The target is a restriction endonuclease from Bacillales.

Target sequence: MKLITYNHHLGKQAIKDEIVQSLIDSLEAVEFKLKKGCARNLRQTIERLMQLQGWSGKIKIDKSRGITITSMKENIGLCLQTGNVGRFYADMLKLQTLYLNGKVDAGIYILPTKQAALIMGDNIANYDRFVEELDLYKKIITIPIHVIGIDI

Starting minibinder: MSEELREILRRYPYARIALVTFRRLARLRGLSPELKEIMKEYAIEDFGMPPEDAERFVELLEREVRA

A model of the two together, with the target as the first chain:
């Protein structure tokens, strides 16, 4: 896959190089054909790559609630978003909550670029908007985040 | 925390985020000239510090981590 990246509050710098590099290398090694309706297949492909790299299954943000993030590795929380644009606000809050509770030290966020999202469907969350919204909320969303955009 | 650092944080209150971030980066990567340059650019770009204030801020952050 072709990737672009962005660092919110020095995101990449707050993560062990091996964790970021092994994930990036795994994603770049796979060809994926973007098309309308591919969101489930894209999610399944990325989740399989992550499992092979030692990333966990879903992680609850609190033991008493059914609210989750996609995965975790070595106190790095990860959200994968291949769905609706509105969902990425919840993902910001989930990562921030885990950070404030000392459960994660930084986050990784994976979603399609604007151009990739346009191919995939209507109202798909996109990297370009997510980065703009992170900058808007940078005084509120203070967790370091490494953002990875899946490009065309 | 030194009184000079407290004064800078009064002028740039959101830069307290950088204190937390610097401690994490120092633990993961060690103190280096490269880390200090990264933190200076961060202070300028994200908190709006003039270059001279950013340089002093990073010096004070380094002292906090060494203490």
């Amino acid at each position: 896959m072709k990737l672009i990246t962005y660092n919110h509050h020095l995101g990449k710098q707050a993560i062990k190089d091996e964790i970021v590099q092994s994930l990036i290398d795994s994603l770049e090694a796979v060809e994926f054909k973007l098309k309308k309706g591919c969101a489930r297949n894209l999610r399944q492909t990325i989740e399989r790559l992550m499992q092979l790299q030692g990333w966990s299954g879903k992680i609850k943000i609190d033991k008493s609630r059914g609210i989750t993030i996609t995965s975790m590795k070595e106190n790095i929380g990860l959200c994968l978003q291949t769905g609706n644009v509105g969902r990425f606000y919840a993902d910001m809050l989930k990562l921030q909550t885990l950070y404030l509770n000392g459960k994660v030290d930084a986050g990784i966020y994976i979603l399609p670029t604007k151009q990739a999202a346009l191919i995939m469907g209507d109202n798909i969350a996109n990297y370009d908007r997510f980065v703009e919204e992170l900058d808007l909320y940078k005084k509120i969303i203070t967790i370091p985040i490494h953002v990875i955009g899946i490009d065309i | 925390m030194s009184e000079e650092l407290r004064e800078i944080l009064r002028r740039y209150p959101y830069a307290r985020i950088a204190l937390v971030t610097f401690r994490r980066l120092a633990r993961l990567r060690g103190l280096s000239p490269e880390l200090k340059e990264i933190m200076k650019e961060y202070a300028i770009e994200d908190f709006g510090m003039p270059p001279e204030d950013a340089e002093r801020f990073v010096e004070l952050l380094e002292r906090e981590v060494r203490a």

All structures here, and every gain, loss or lack of change, are computational estimates rather than measurements.

## Round 1: position 21

T21I replaces a threonine on the binder's second helix that rests against the target's Leu10. The swap is predicted to improve binding greatly and becomes the baseline. Ile21 packs against the target's His9 and Pro144, probably because a larger, wholly nonpolar side chain fills the space between these loop residues better.

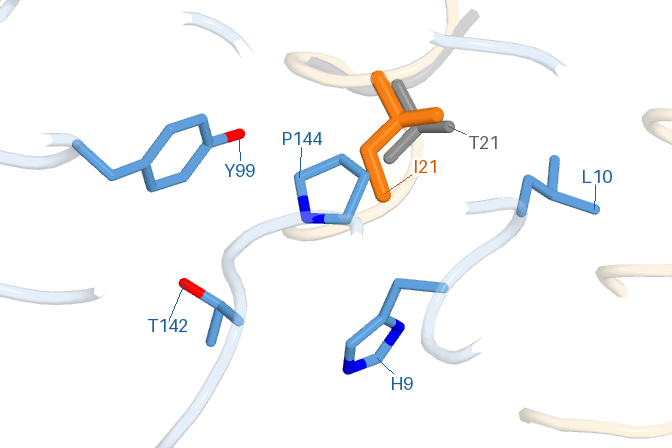
T21I beside target His9, Leu10 and Pro144, with the old side chain gray, the new one orange and the target's residues blue. Each close-up shows one of several predicted models, with close polar atoms joined by dashes; a bond that most other predictions lack is treated as absent in the text.

## Round 2: position 17

One turn earlier, I17F changes an isoleucine lying against the target's His9 and Thr142. This variant is far less likely to bind, by the model, and is dropped. Phe17 keeps Thr142 but loses His9, which suggests that a broad, rigid ring fits poorly here.

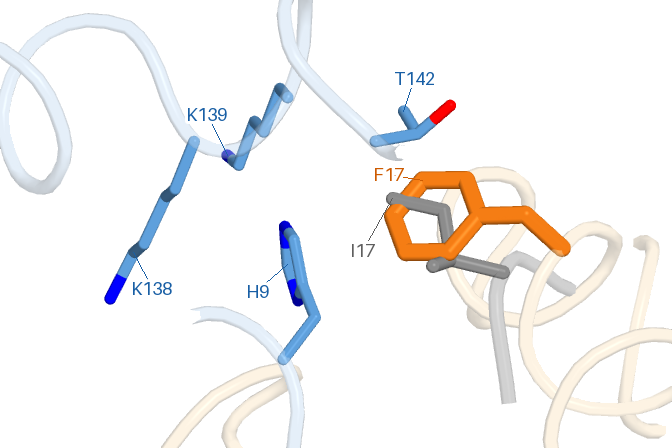
I17F with target His9, Lys138, Lys139 and Thr142.

## Round 3: along helix 2

Y14F, I17V, I21D and R29Q come together. Binder Tyr14 leans on target Lys139, while Ile17 and Ile21 share the patch around target His9. Binder Arg29 hydrogen-bonds to the backbone of target Gln13 and Ile15 and pairs with Asp17.

The set is far inferior by the score, so the baseline stays. No reliable bound structure emerges. Putting a charge at nonpolar position 21 and removing one at 29 are both plausible causes.

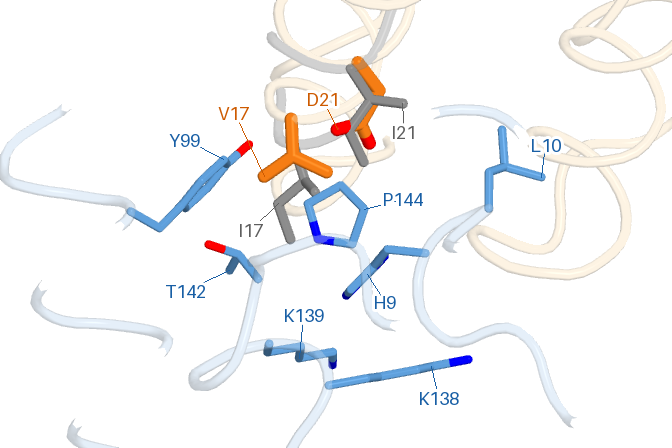
I17V and I21D, laid onto the baseline's pose, near target His9, Thr142 and Pro144.

## Round 4: position 20

V20Y enlarges a valine that only grazes the target's Tyr99. The design is predicted to bind more weakly and is set aside. Tyr20 finds no lasting partner, so the added bulk buys no new contact, though that alone does not explain the decline.

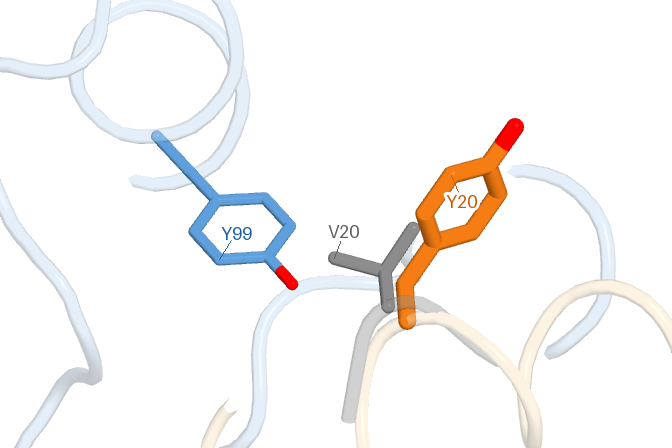
V20Y beside target Tyr99.

## Round 5: positions 20, 21, 24 and 28

This round combines V20A, I21V, R24G and L28F. Alongside the binder's Val20 and Ile21, it alters Arg24, which bonds to the backbone of target Ala14 and forms a salt bridge with Asp105, and Leu28, which covers target Ala14, Ile15 and Lys16.

Together the swaps are predicted to impair binding severely, and none is kept. Ala20 and Gly24 make no stable contact, Val21 reaches only target Leu10, and Phe28 loses Ala14. Less packing is the likely problem, and glycine may also loosen the helix.

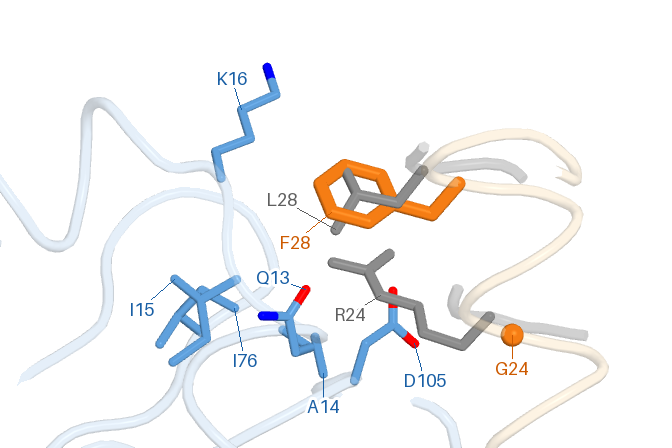
L28F and R24G near target Ala14, Ile15, Lys16 and Asp105.

## Round 6: positions 21 and 28

I21L and L28E alter the isoleucine against target His9 and Pro144 and the leucine over target Ala14 to Lys16. By the model, the pair is much less likely to bind, leaving the baseline unchanged.

Leu21 trades His9 for Leu10, and Glu28 gives up the packing while bringing a negative charge near target Asp105. The binder's Arg24 loses its salt bridge, and Leu25 its hold on target Gln13 and Ala14. Repulsion may contribute, but the two swaps are not separated.

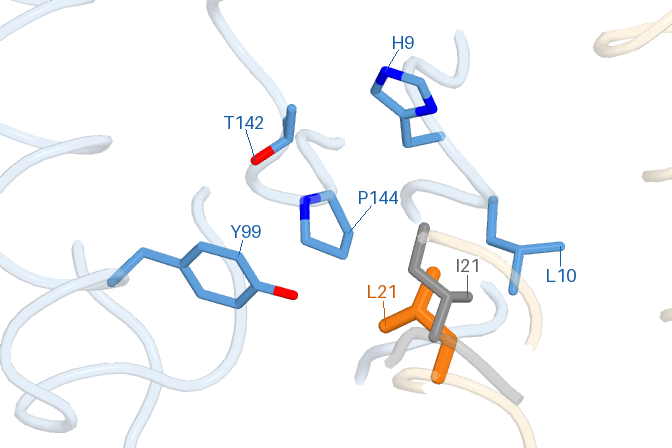
I21L among target His9, Leu10 and Pro144.

## Round 7: positions 24 and 41

R24I removes the arginine paired with target Asp105, and E41Q neutralizes a glutamate on helix 3 with no regular target partner. The result is predicted to bind more tightly and becomes the baseline.

Ile24 packs against target Ala14, Tyr99 and Asp105, while binder Arg27 takes over the salt bridge. The design thus seems to gain nonpolar contact without giving up the charge pair. Gln41 stays clear of the target, although an indirect contribution is possible.

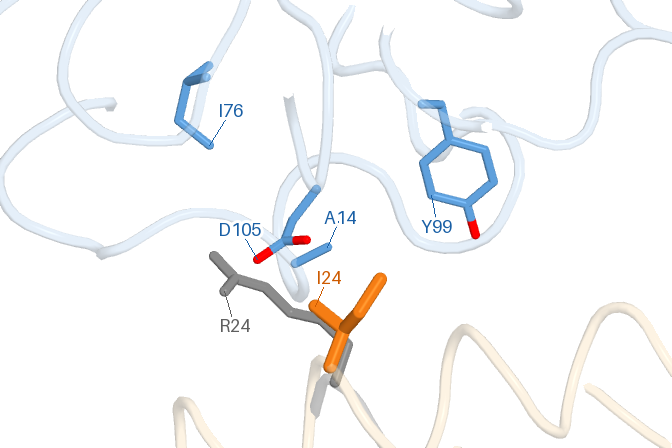
R24I with target Ala14, Tyr99 and Asp105.

## Round 8: polar contacts

R27Q, R29Y, Y42F and D46G change binder residues that engage, respectively, the target's Asp105, its Gln13 to Asp17 stretch, His9 and Lys138. The variant is far inferior by the score and is discarded. It cannot be placed on the target with confidence. The swaps remove the groups behind the salt bridges and the hydrogen bond to His9, probably too much polar anchoring to lose at once.

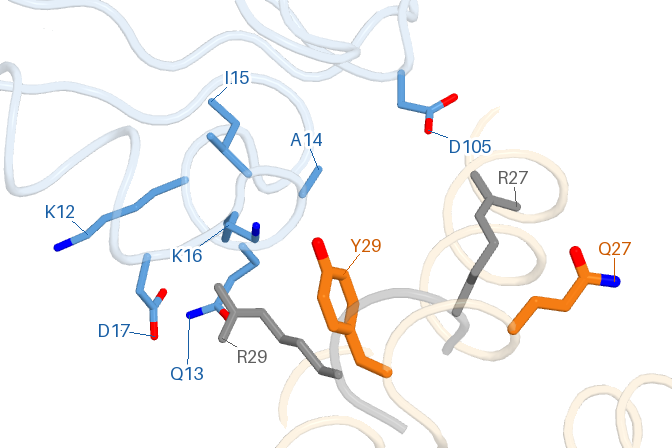
R29Y and R27Q, laid onto the baseline's pose, near target Gln13, Ile15, Asp17 and Asp105.

## Round 9: positions 24 and 29

I24M replaces the isoleucine against target Ala14, Tyr99 and Asp105. R29K replaces the arginine that ties the target's Gln13 and Ile15 backbone to Asp17. These swaps are predicted to impair binding, and the baseline holds.

Met24 touches only Asp105, and Lys29 merely packs on Gln13, without hydrogen bonds or a salt bridge. The binder's Arg27 and Leu28 lose contacts too, suggesting that this end of the helix sits less snugly.

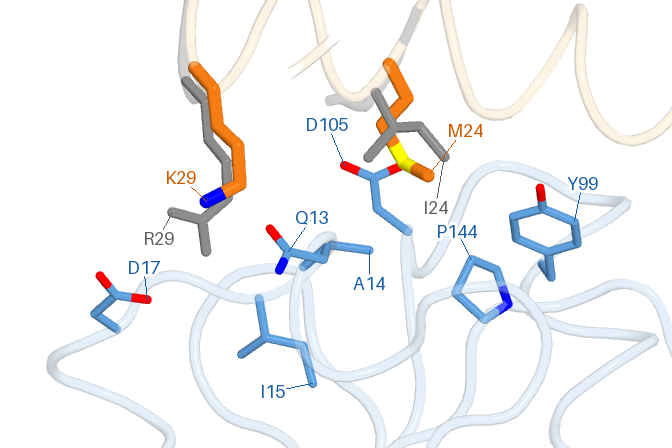
R29K and I24M near target Gln13, Ala14, Asp17 and Asp105.

## Round 10: positions 24, 25, 29 and 43

I24M and R29K return with L25V and A43L. Binder Leu25 rests on target Gln13 and Ala14, while Ala43 has no settled contact with the target. This combination is more likely to bind, by the model, and is the new baseline.

Lys29 now hydrogen-bonds to the backbone of target Lys12, Gln13 and Ile15 and pairs with Asp17. Val25 keeps its predecessor's partners. The binder's Ile21 and Phe22 pick up target Leu10, and Leu35 reaches Gln13, although the Arg27 salt bridge and some other packing disappear.

The difference from round 9 lies in L25V, A43L or both. The smaller valine may let the helix settle where lysine can reach, or Leu43, still away from the target, may alter the binder's internal packing.

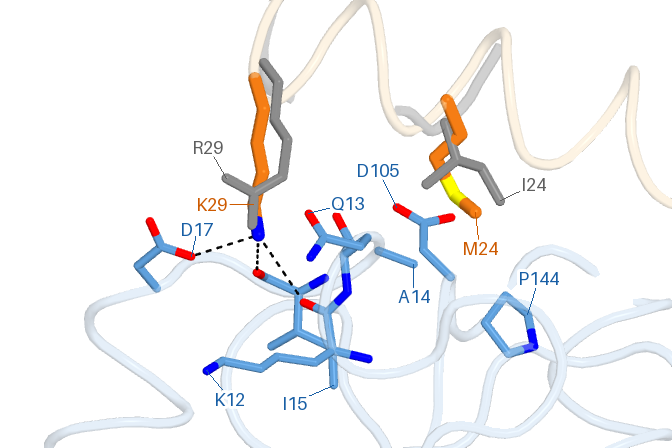
R29K and I24M with target Lys12, Gln13, Ile15, Asp17 and Asp105.

## Round 11: helices 2 and 3

The swaps are V25I, L28F, M39V and Y42F. Binder Val25 and Leu28 cover target Gln13 to Lys16, Met39 brushes target Leu10, and Tyr42 packs on His9 and Leu10 while hydrogen-bonding to His9. Much weaker binding is predicted, so none carries forward.

Ile25 and Val39 preserve the old contacts, but Phe28 only skims target Lys16, and Phe42 lacks the hydroxyl that bonded to His9. These losses may outweigh the packing gained elsewhere around His9 and Leu10.

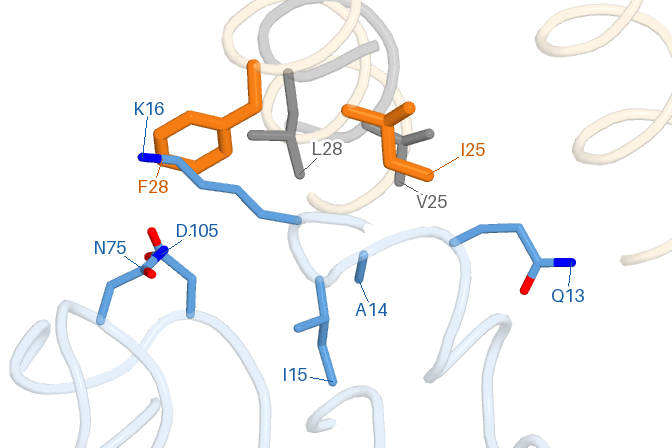
L28F and V25I beside target Gln13, Ala14, Ile15 and Lys16.

## Round 12: positions 14, 28, 35 and 46

Y14E, L28F, L35A and D46S alter binder residues that meet, in turn, the target's Lys139, Ala14 to Lys16, Gln13 and, faintly, Lys138. The design is far less likely to bind, by the model, and is not adopted.

Glu14 gains a salt bridge to Lys139, and Ser46 a backbone hydrogen bond with Lys138. However, Ala35 loses Gln13 and Phe28 makes only glancing contacts. Every variant with Phe28 has fared much worse, which casts suspicion on the ring, though it never appears alone.

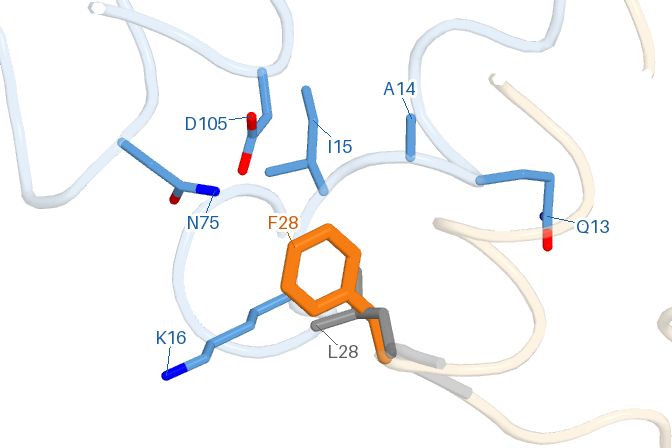
L28F near target Ala14, Lys16, Asn75 and Asp105.

## Round 13: positions 14, 24, 38 and 47

Next come Y14Q, M24L, I38Q and F47N. Binder Tyr14 and Met24 pack on target Lys139 and Asp105; Ile38 lightly touches target Leu10 and Gln13, and Phe47 grazes His9. The set is predicted to impair binding sharply and is rejected.

Leu24 adds target Ala14 and Gln38 hydrogen-bonds to Gln13, but Gln14 and Asn47 lose touch with the target. Making Ile38 and Phe47 polar might also weaken the binder's own core.

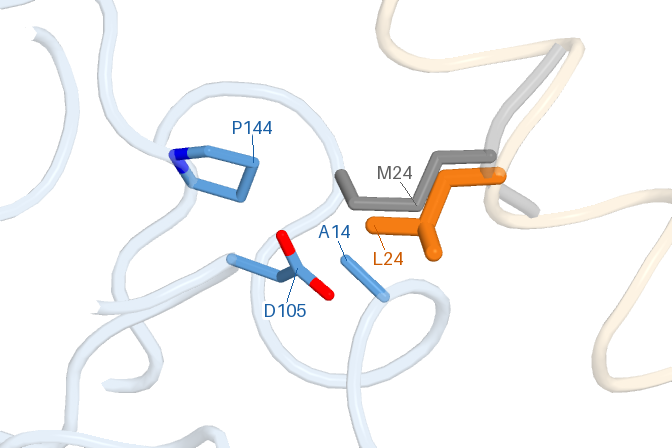
M24L with target Ala14, Asp105 and Pro144.

## Round 14: positions 5 and 14

L5I changes a leucine on helix 1 that does not engage the target, and Y14D replaces the tyrosine against target Lys139. Predicted binding is essentially unchanged, and the baseline is retained. Ile5 stays out of the interface, while Asp14 keeps the packing and adds a salt bridge to Lys139. An exposed charge pair may be worth about as much as the ring it replaces.

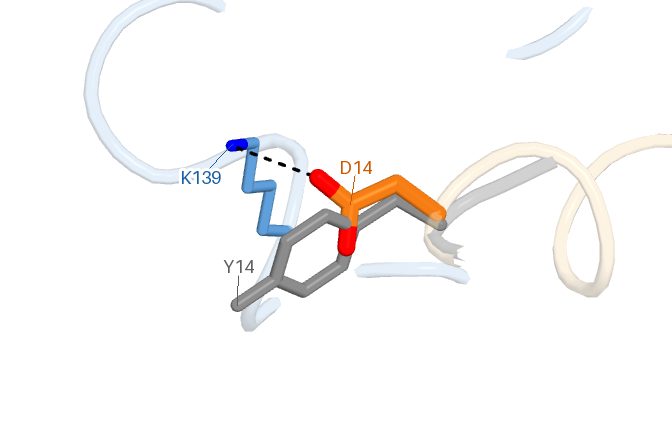
Y14D beside target Lys139.

## Round 15: positions 25 and 29

V25L restores leucine against target Gln13 and Ala14, and K29N replaces the lysine that holds the target's backbone and Asp17. By the score, this pair is far inferior, and it is dropped.

Leu25 has the same partners as valine, but Asn29 only brushes Gln13. Asparagine is uncharged and probably too short to maintain that network. The binder's Ile21 and Phe22 also lose target Leu10, consistent with a shift of the helix.

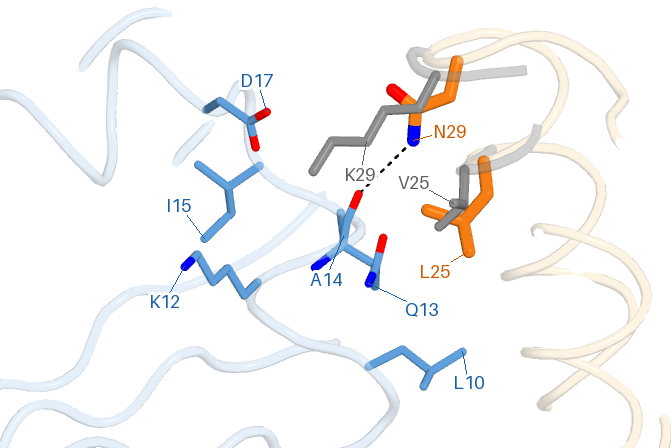
K29N and V25L near target Lys12, Gln13, Ala14 and Asp17.

## Round 16: positions 11, 14, 20 and 22

R11K, Y14D, V20T and F22M are combined. Binder Arg11 has no persistent target contact, Tyr14 lies on target Lys139, Val20 grazes Tyr99, and Phe22 packs on Leu10. The variant is predicted to bind more tightly and becomes the baseline.

Asp14 again pairs with target Lys139, which binder Ile17 now touches too. Lys11 makes no steady contact, Thr20 and Met22 make only light ones, and binder Asp46 comes near the like charge of target Asp135. Since Y14D brought no clear gain in round 14, these contacts do not fully explain the improvement.

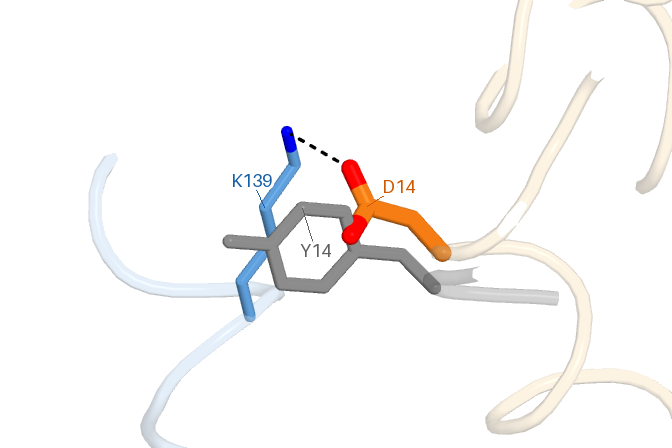
Y14D against target Lys139.

## What the target wants

The round 16 design is the best overall, with a confidently modelled interface and much tighter predicted binding than the start. It carries R11K, Y14D, V20T, T21I, F22M, R24M, L25V, R29K, E41Q and A43L.

Final sequence: MSEELREILRKYPDARIALTIMRMVARLKGLSPELKEIMKQYLIEDFGMPPEDAERFVELLEREVRA

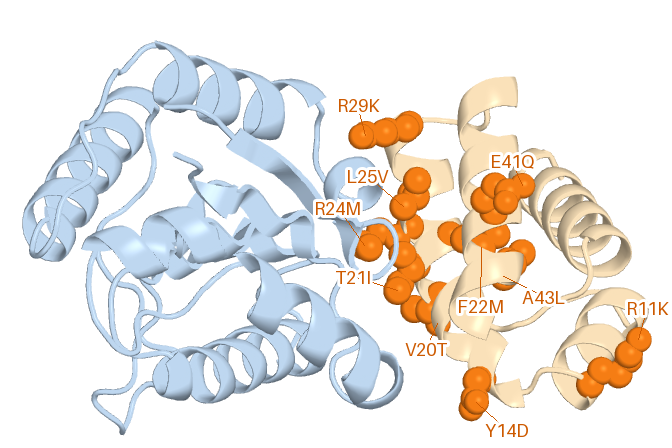
The final complex, with the target pale blue, the binder pale orange and side chains that differ from the start as orange spheres.

The predictions favor aliphatic side chains along the binder's second helix. Isoleucine at 21, against target His9, Leu10 and Pro144, has the clearest support, since it improved the design by itself. Isoleucine also suits 17, by target Thr142. Val25 and Leu28 cover target Gln13 to Ile15, and position 24 accepts isoleucine or, with suitable accompanying swaps, methionine beside target Asp105.

Polar contacts frame this strip. Position 29 appears to need a long, positive side chain that reaches the target's backbone around Gln13 and pairs with Asp17; lysine does so only in some settings. Aspartates at 14 and 46 meet target Lys139 and Lys138, although tyrosine serves about equally at 14. On helix 3, the favored designs keep Tyr42 bonded to target His9, and the best has Leu35 and Ile38 against Gln13.

The predictions argue against phenylalanine at 17 and tyrosine at 20, each tested alone. Less certainly, because other swaps came with them, they disfavor phenylalanine at 28, acids at 21 or 28, glycine at 24, neutral residues at 29 and losing the hydroxyl at 42.